User: The target is the glucitol/sorbitol-specific IIA component of a PTS system from Negativicutes.

Target sequence: MIIVKYRVAFTAIGDFALQLLQTRGSLIIFDKDVPYAYENMVLSHTKGDLKEDVAPGDTVLIAEREYTVARVGADANKNLRTHGHATLLFAESDDSEELRPGEILLTGARFPRIMVGDLLEIF

Starting nanobody: QLQLVESGGGLVQAGGSLRLSCTASGSTFLMGWFRQGPGKEREFVAYILVDSGSTYYADSVKGRFTISRDNAKNTLYLQMNSLKSEDTAVYYCAASGPRSIFFEVWGKGTRVTVSS

Predicted starting complex, target first:
């Protein structure tokens, strides 16, 4: 049986968040307590409960698109449990570039197309 | 390793103007200004995205402060007009490196005092 590690719904999209996805390949997510300076750069989501650590090989579904976790930064699981915070990096393949502690590298063919109400799920 | 050096702080009368500068020693993506007033937590003032030039301001400074950047000098500016006593603070320049979208590098700060 596949265990759902994390399931949340997006509740708000910062004015620059999708621009950053297109130009930098990154998406910042938070459930609450977003620092004011970052409000326009992040996607807000509902509070989730991370059942198990995110690990390489996990599947991430974002707005009906599937991605594979390639690497997980040293602080990513703690940050997800604390404030639902992560920086998702999107690449076509794992390039071995050094990962910042709060980052999760996802591999997949296309950037997600996200609207308020869409789900983020990790298995 | 990215370093930020602020200048331009000082004493100014209410209603006056002041321009802060911050020179970065390397490539940046996100640059901005924060401030910490007496007895207060550090608060966001403004930022600029280096690639696009897009800017964002805290509500408390909109219309009075203008953030800008000289790409050739790798220098960030904050033009502060119509200064009020509540603008009294230590102002910090902050930046990300070219591959980050977080404010990870901070200057030592420059003191601005607005007298009535």

Model: All structures and binding effects here are computational predictions, not experimental measurements.

User: What does S54V+R99S+F102Y do to the starting binder?

Model: The predicted effect is negative, so the starting design remains the current lead. Originally, binder S54 in CDR2 rests against target F16. In CDR3, R99 forms a salt bridge with target E97, and F102 sits among target I28, Y38 and H85. The variant cannot be placed reliably on the target. Losing the charge pair or adding a hydroxyl to the ring could hurt, but this round cannot separate the replacements.

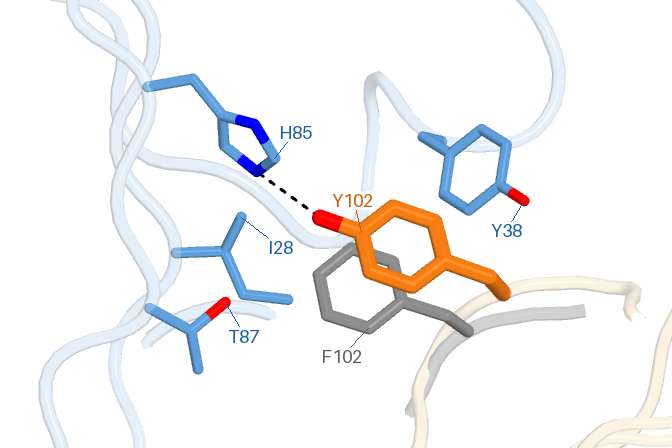
Binder F102Y is shown with the old side chain in gray, the new one in orange, and target I28, Y38, H85 and T87 in blue. Dashes in these pictures mark polar contacts in a single prediction; the text counts only contacts that most of the models share.

User: What about I101A?

Model: It outperforms the start in silico and becomes the current lead. In CDR3, isoleucine touches target L20 and I28, whereas alanine meets target M41. Binder T28 gains a backbone hydrogen bond to target R24, and binder L49 reaches target Q19 and M41, although binder F44 and Y56 lose target Y36 and N40, respectively. The smaller side chain may let the surrounding loops settle more comfortably.

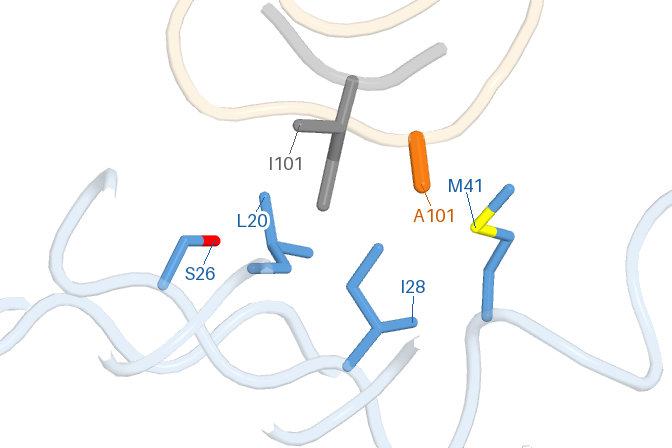
Binder I101A appears with target L20, S26, I28 and M41.

User: With A101 carried forward, how does F29V+D51S+R99K fare?

Model: It underperforms by a wide margin in silico. In the current lead, F29 in CDR1 lies against target L20 and R24, while D51 in CDR2 hydrogen-bonds to target T23 and pairs with R24's charge. Binder R99 engages target S26, L89 and E97. No dependable arrangement emerges for the variant. Removing both a ring and an acid from around target R24 is a plausible cost, though lysine may also substitute poorly for arginine.

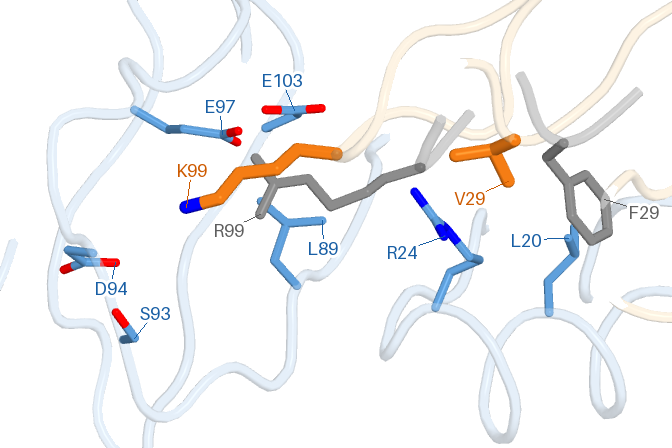
Binder R99K and F29V are drawn with target residues including L20, R24, L89 and E97.

User: And D51Y+Y56F+A101S?

Model: The predicted effect is strongly negative. Binder Y51 finds no stable partner, giving up aspartate's links to target T23 and R24. Binder F56 lacks the hydroxyl of Y56 and loses the hydrogen bond to target Y36, though it touches target F16, Y36 and N40. Binder S101 meets target I28 instead of M41. Backbone hydrogen bonds to target R24 and S26 also vanish, suggesting that the added surface contact cannot repay the polar losses.

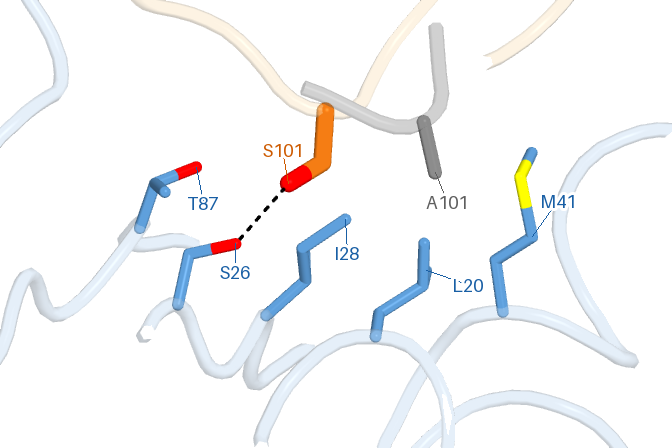
Binder A101S is shown among target L20, S26, I28, M41 and T87.

User: What happens with D51Y alone?

Model: It underperforms severely in silico, so this replacement is damaging even without the other two. Aspartate offers a short, negatively charged side chain suited to the hydroxyl of target T23 and the positive charge of target R24. Tyrosine is bulky and neutral. The variant has no trustworthy placement, so attributing the result to those lost bonds is an inference.

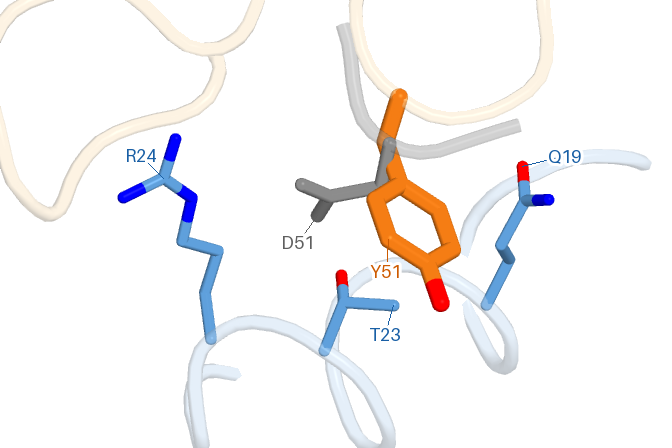
Binder D51Y appears beside target Q19, T23 and R24.

User: How does T28D compare with the current lead?

Model: The predicted effect is essentially neutral, and T28 stays. Either residue at this CDR1 position makes a backbone hydrogen bond to target R24, and aspartate adds no salt bridge. Binder S27 gains its own backbone bond to that arginine, and binder F44 touches target Y36, without a net benefit. An acid near an arginine does not necessarily pair with it.

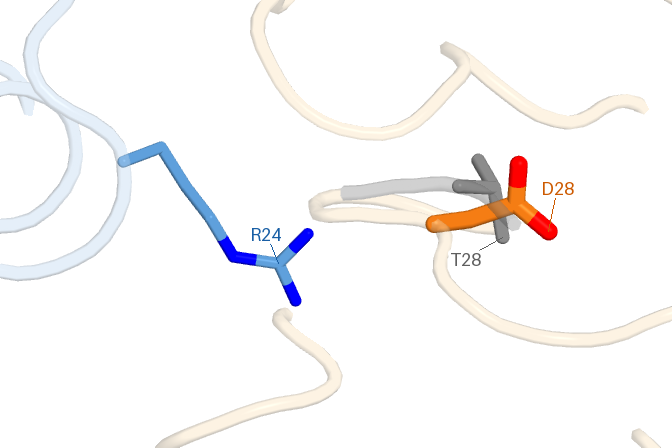
Binder T28D is drawn with target R24.

User: What does S52D do?

Model: This one underperforms in silico. Serine in CDR2 hydrogen-bonds to target Q19, and aspartate keeps that bond, but binder L49 loses contact with target M41. Because glutamine is neutral, the new charge may pay a price for shedding water without gaining an opposite charge in return.

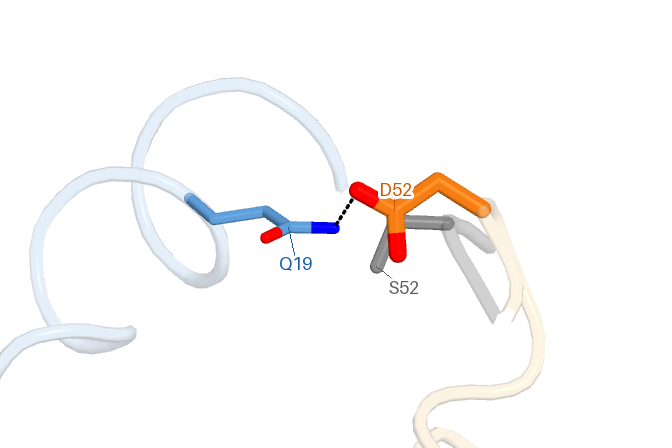
Binder S52D is shown next to target Q19.

User: How about L30Y+S54T+F103Y?

Model: Together their predicted effect is negative. Binder positions 30 and 54 still touch target M41 and F16, respectively. In CDR3, Y103 stays against target Y38 but lacks the backbone hydrogen bond that F103 makes. Binder L49 also loses target Q19 and M41, and binder F102 loses target I28, despite new contacts from binder R99 and A101. Each replacement adds bulk, which may displace neighbors, but none can be singled out.

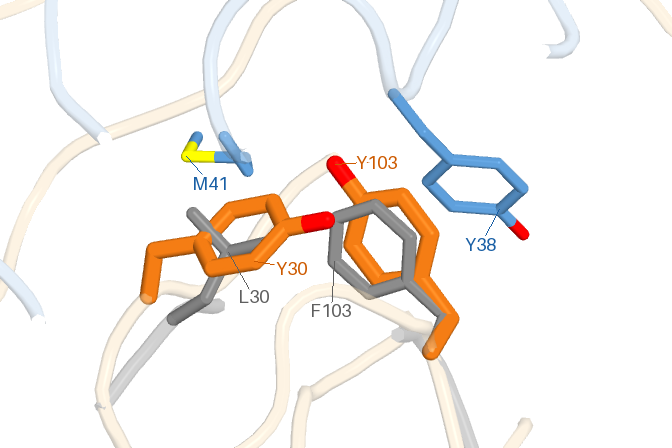
Binder L30Y and F103Y appear with target Y38 and M41.

User: What comes of Y47K+S52I+S54Y?

Model: The variant underperforms heavily in silico. In the current lead, Y47 at the edge of CDR2 lies against target F16 and M41 and hydrogen-bonds to target N40. Binder S52 bonds to target Q19, and binder S54 adjoins target F16. The variant's position is too uncertain to describe new contacts. A charge beside nonpolar residues and larger groups in place of the serines could each disturb this patch.

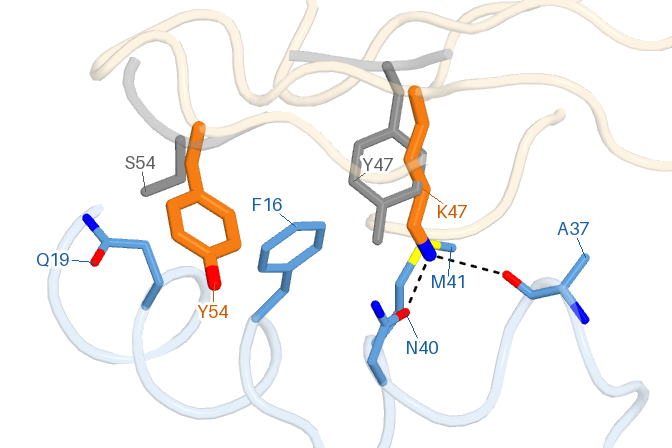
Binder Y47K and S54Y are drawn with target F16, Q19, A37, N40 and M41.

User: And F102V on its own?

Model: Its predicted effect is negative. The current lead's phenylalanine nestles against target I28, F30 and Y38, a largely hydrophobic patch. Valine only grazes target I28 and Y38 and no longer reaches F30. It is nonpolar too, but appears too short to fill the space.

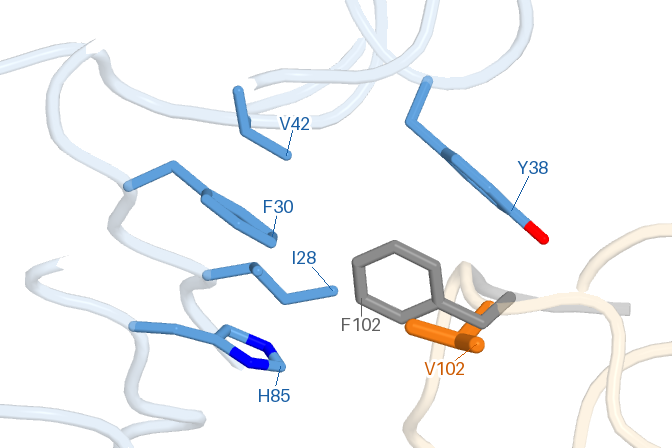
Binder F102V is shown among target I28, F30, Y38, V42 and H85.

User: What is the result of Y47T+G97D+P98L?

Model: It underperforms the current lead in silico. Binder T47 merely brushes target F16 and N40, giving up tyrosine's broader contact and hydrogen bond. In CDR3, D97 gains a salt bridge to target R100, which glycine hardly reaches, and a backbone bond to target R24. Binder L98 leans on target L20 and R24 but lacks proline's backbone bond. The whole binder shifts, gaining contacts around target Y36, A37 and N40 while binder T28, F29 and L49 lose some. Attractive local gains may thus come at the expense of the overall fit.

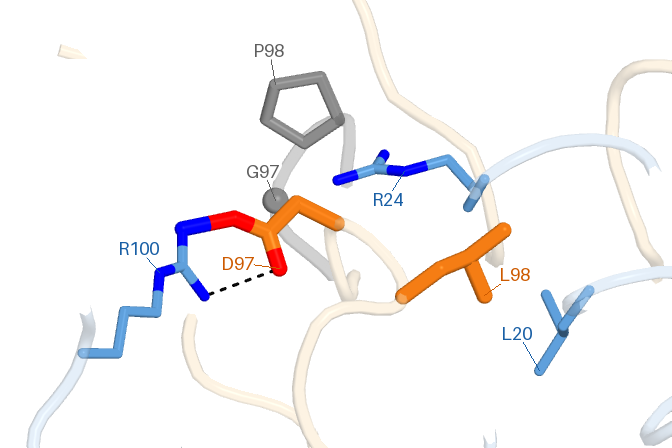
Binder P98L and G97D appear with target L20, R24 and R100, with the old binder laid onto the new pose.

User: How does T28Y fare?

Model: Here the predicted effect is negative. Tyrosine keeps the backbone hydrogen bond to target R24, as threonine and aspartate do, and binder F44 gains contact with target Y36. The contacts do not explain the decline.

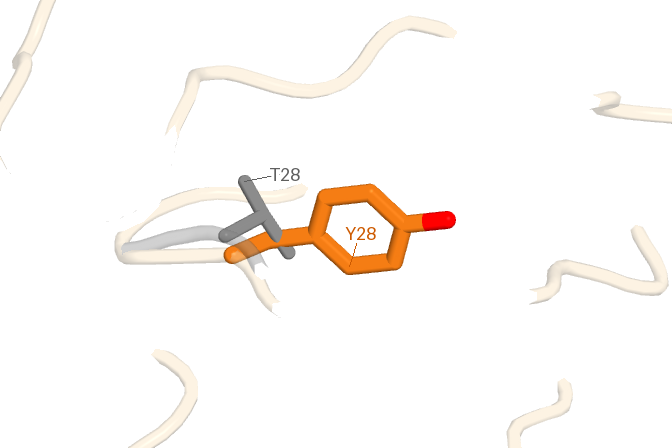
Binder T28Y is shown with no target residue close enough to draw.

User: What about Y56W+R99A+F102L?

Model: In silico it underperforms sharply. The current lead uses Y56 to touch and hydrogen-bond to target Y36, R99 to engage target S26, L89 and E97, and F102 to cover the hydrophobic patch. The variant yields no reliable complex. Alanine cannot preserve the salt bridge, and tryptophan changes the ring's size and bonding geometry, but this round does not isolate any replacement.

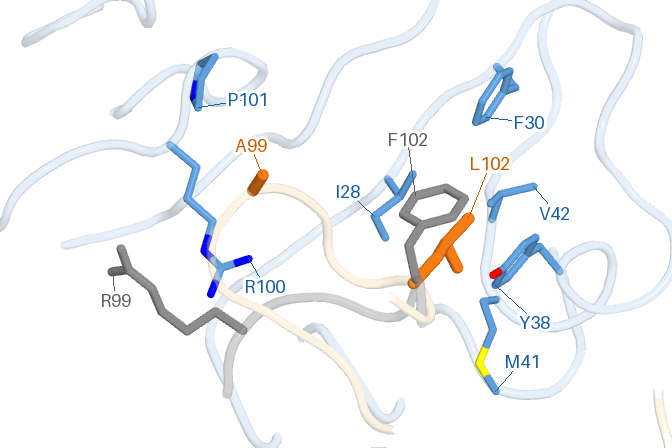
Binder R99A and F102L are laid onto the earlier design's pose, with target residues including I28, F30, Y38 and R100.

User: And F29Y+S52L+F102D?

Model: The predicted effect is large and negative. Binder F29 normally meets target L20 and R24, binder S52 bonds to target Q19, and binder F102 covers target I28, F30 and Y38. Where the variant sits is unresolved. Placing aspartate against a hydrophobic patch is likely to be costly, though losing serine's hydroxyl or adding one at position 29 may contribute.

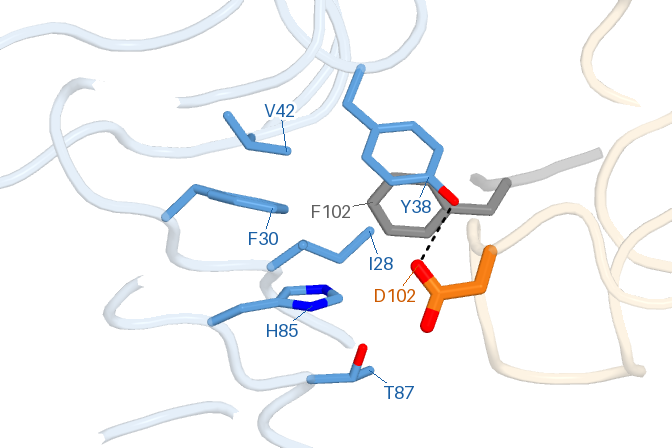
Binder F102D is drawn with target I28, F30, Y38, V42, H85 and T87.

User: What does L30V+G97Y+F102L do?

Model: It outperforms by a wide margin in silico and becomes the current lead, with all three replacements joining A101. Binder V30 keeps the contact with target M41, and binder L102 retains target I28, F30 and Y38, a reach that valine lacks there. Where glycine scarcely meets target R100, binder Y97 lies against it and forms a hydrogen bond. Binder framework residues F34 and F44 gain target A37 and Y36, respectively, while binder E104 loses its salt bridge to target R100. The tyrosine is a tempting explanation, but the gain belongs to the combination.

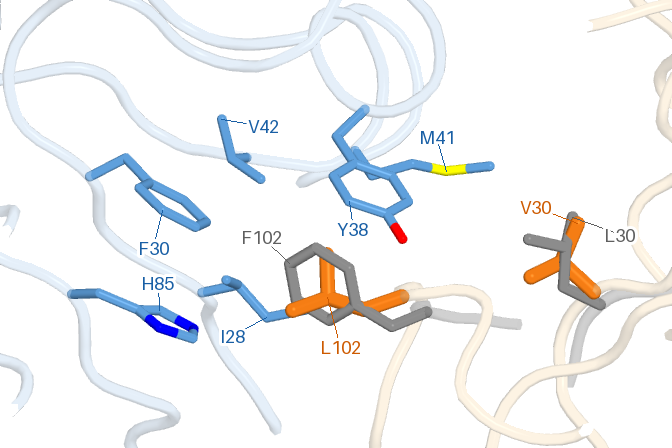
Binder F102L and L30V appear with target I28, F30, Y38, M41, V42 and H85.

User: On that background, how does S100R do?

Model: Its predicted effect is strongly negative. Serine in CDR3 only skims target L20 and I28. The new arginine forms salt bridges with target E97 and E103 and touches the target's own R100. Binder F29 and R99 gain contacts too, but binder Y47 loses its hydrogen bond to target N40, and binder Y56 lets go of target Y36 entirely. The new charge pairs may pull the binder away from those partners.

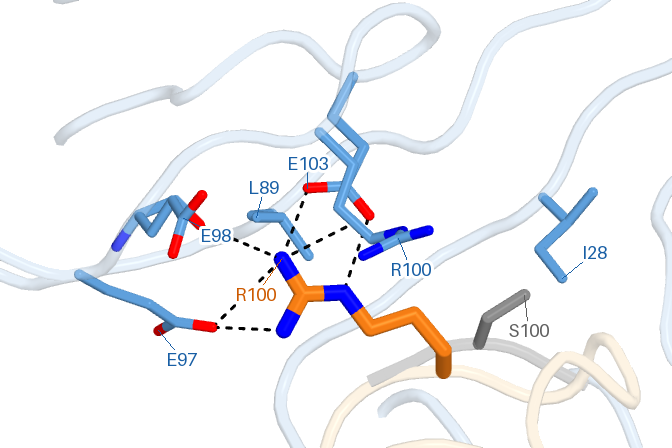
Binder S100R is shown with target I28, L89, E97, E98, R100 and E103.

User: What happens with F29I?

Model: It underperforms in silico, so F29 stays. Phenylalanine spans target Q19, L20 and R24, whereas isoleucine keeps only R24. Binder Y47 loses its bond to target N40, and binder L49 loses target Q19. Binder R99 trades target E103 for D95, and binder F103 and E104 gain contacts, without making up the difference. The broad ring seems to fit this helical surface better than a branched chain.

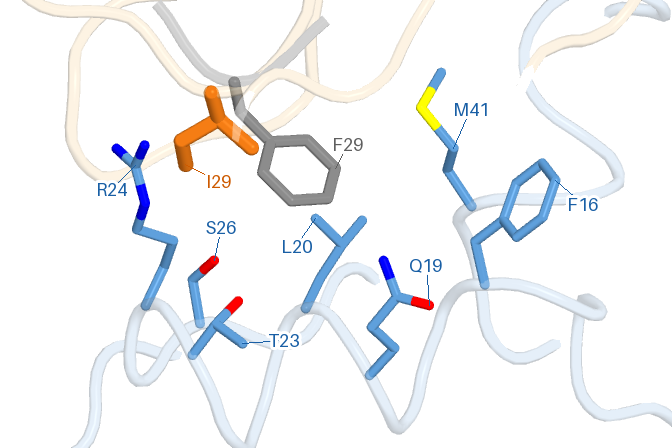
Binder F29I is drawn with target residues including Q19, L20, T23 and R24.

User: Which design is best overall?

Model: The one carrying L30V+G97Y+I101A+F102L, which far outperforms the start in silico and has a confidently predicted interface.

Final nanobody: QLQLVESGGGLVQAGGSLRLSCTASGSTFVMGWFRQGPGKEREFVAYILVDSGSTYYADSVKGRFTISRDNAKNTLYLQMNSLKSEDTAVYYCAASYPRSALFEVWGKGTRVTVSS

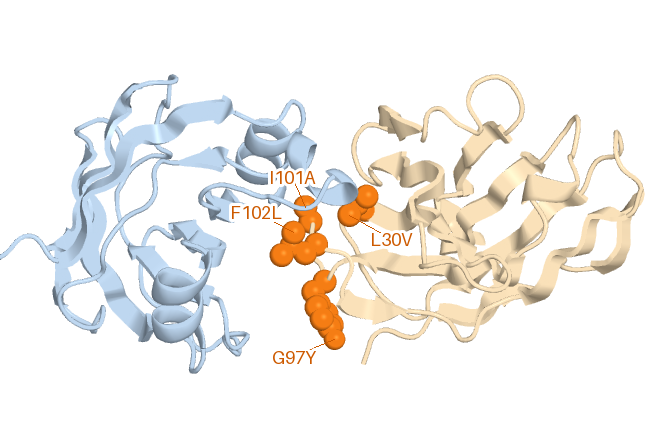
The whole final complex shows the target in pale blue, the binder in pale orange, and side chains that differ from the start as orange spheres.

User: What does this target want from a binder?

Model: The predictions favor nonpolar coverage supported by specific polar bonds. Along the target's F16 to R24 helix, they favor binder F29's ring, D51's acid beside target T23 and R24, and a small, neutral S52. Around target Y36 to M41, binder aromatics F34, F44, Y47, Y56 and F103 carry the modelled interface, with compact V30 and A101 against the methionine.

In the binder's CDR3, position 102 appears to need a hydrophobic side chain long enough to reach target I28, F30 and Y38, such as leucine or phenylalanine. The best design also sets Y97 against target R100 and its own R99 against target E97 and E103, though neither is tested alone.

The predictions disfavor tyrosine at binder positions 28 and 51, aspartate at 52, valine at 102 and arginine at 100, whose extra salt bridges come with the loss of established hydrogen bonds.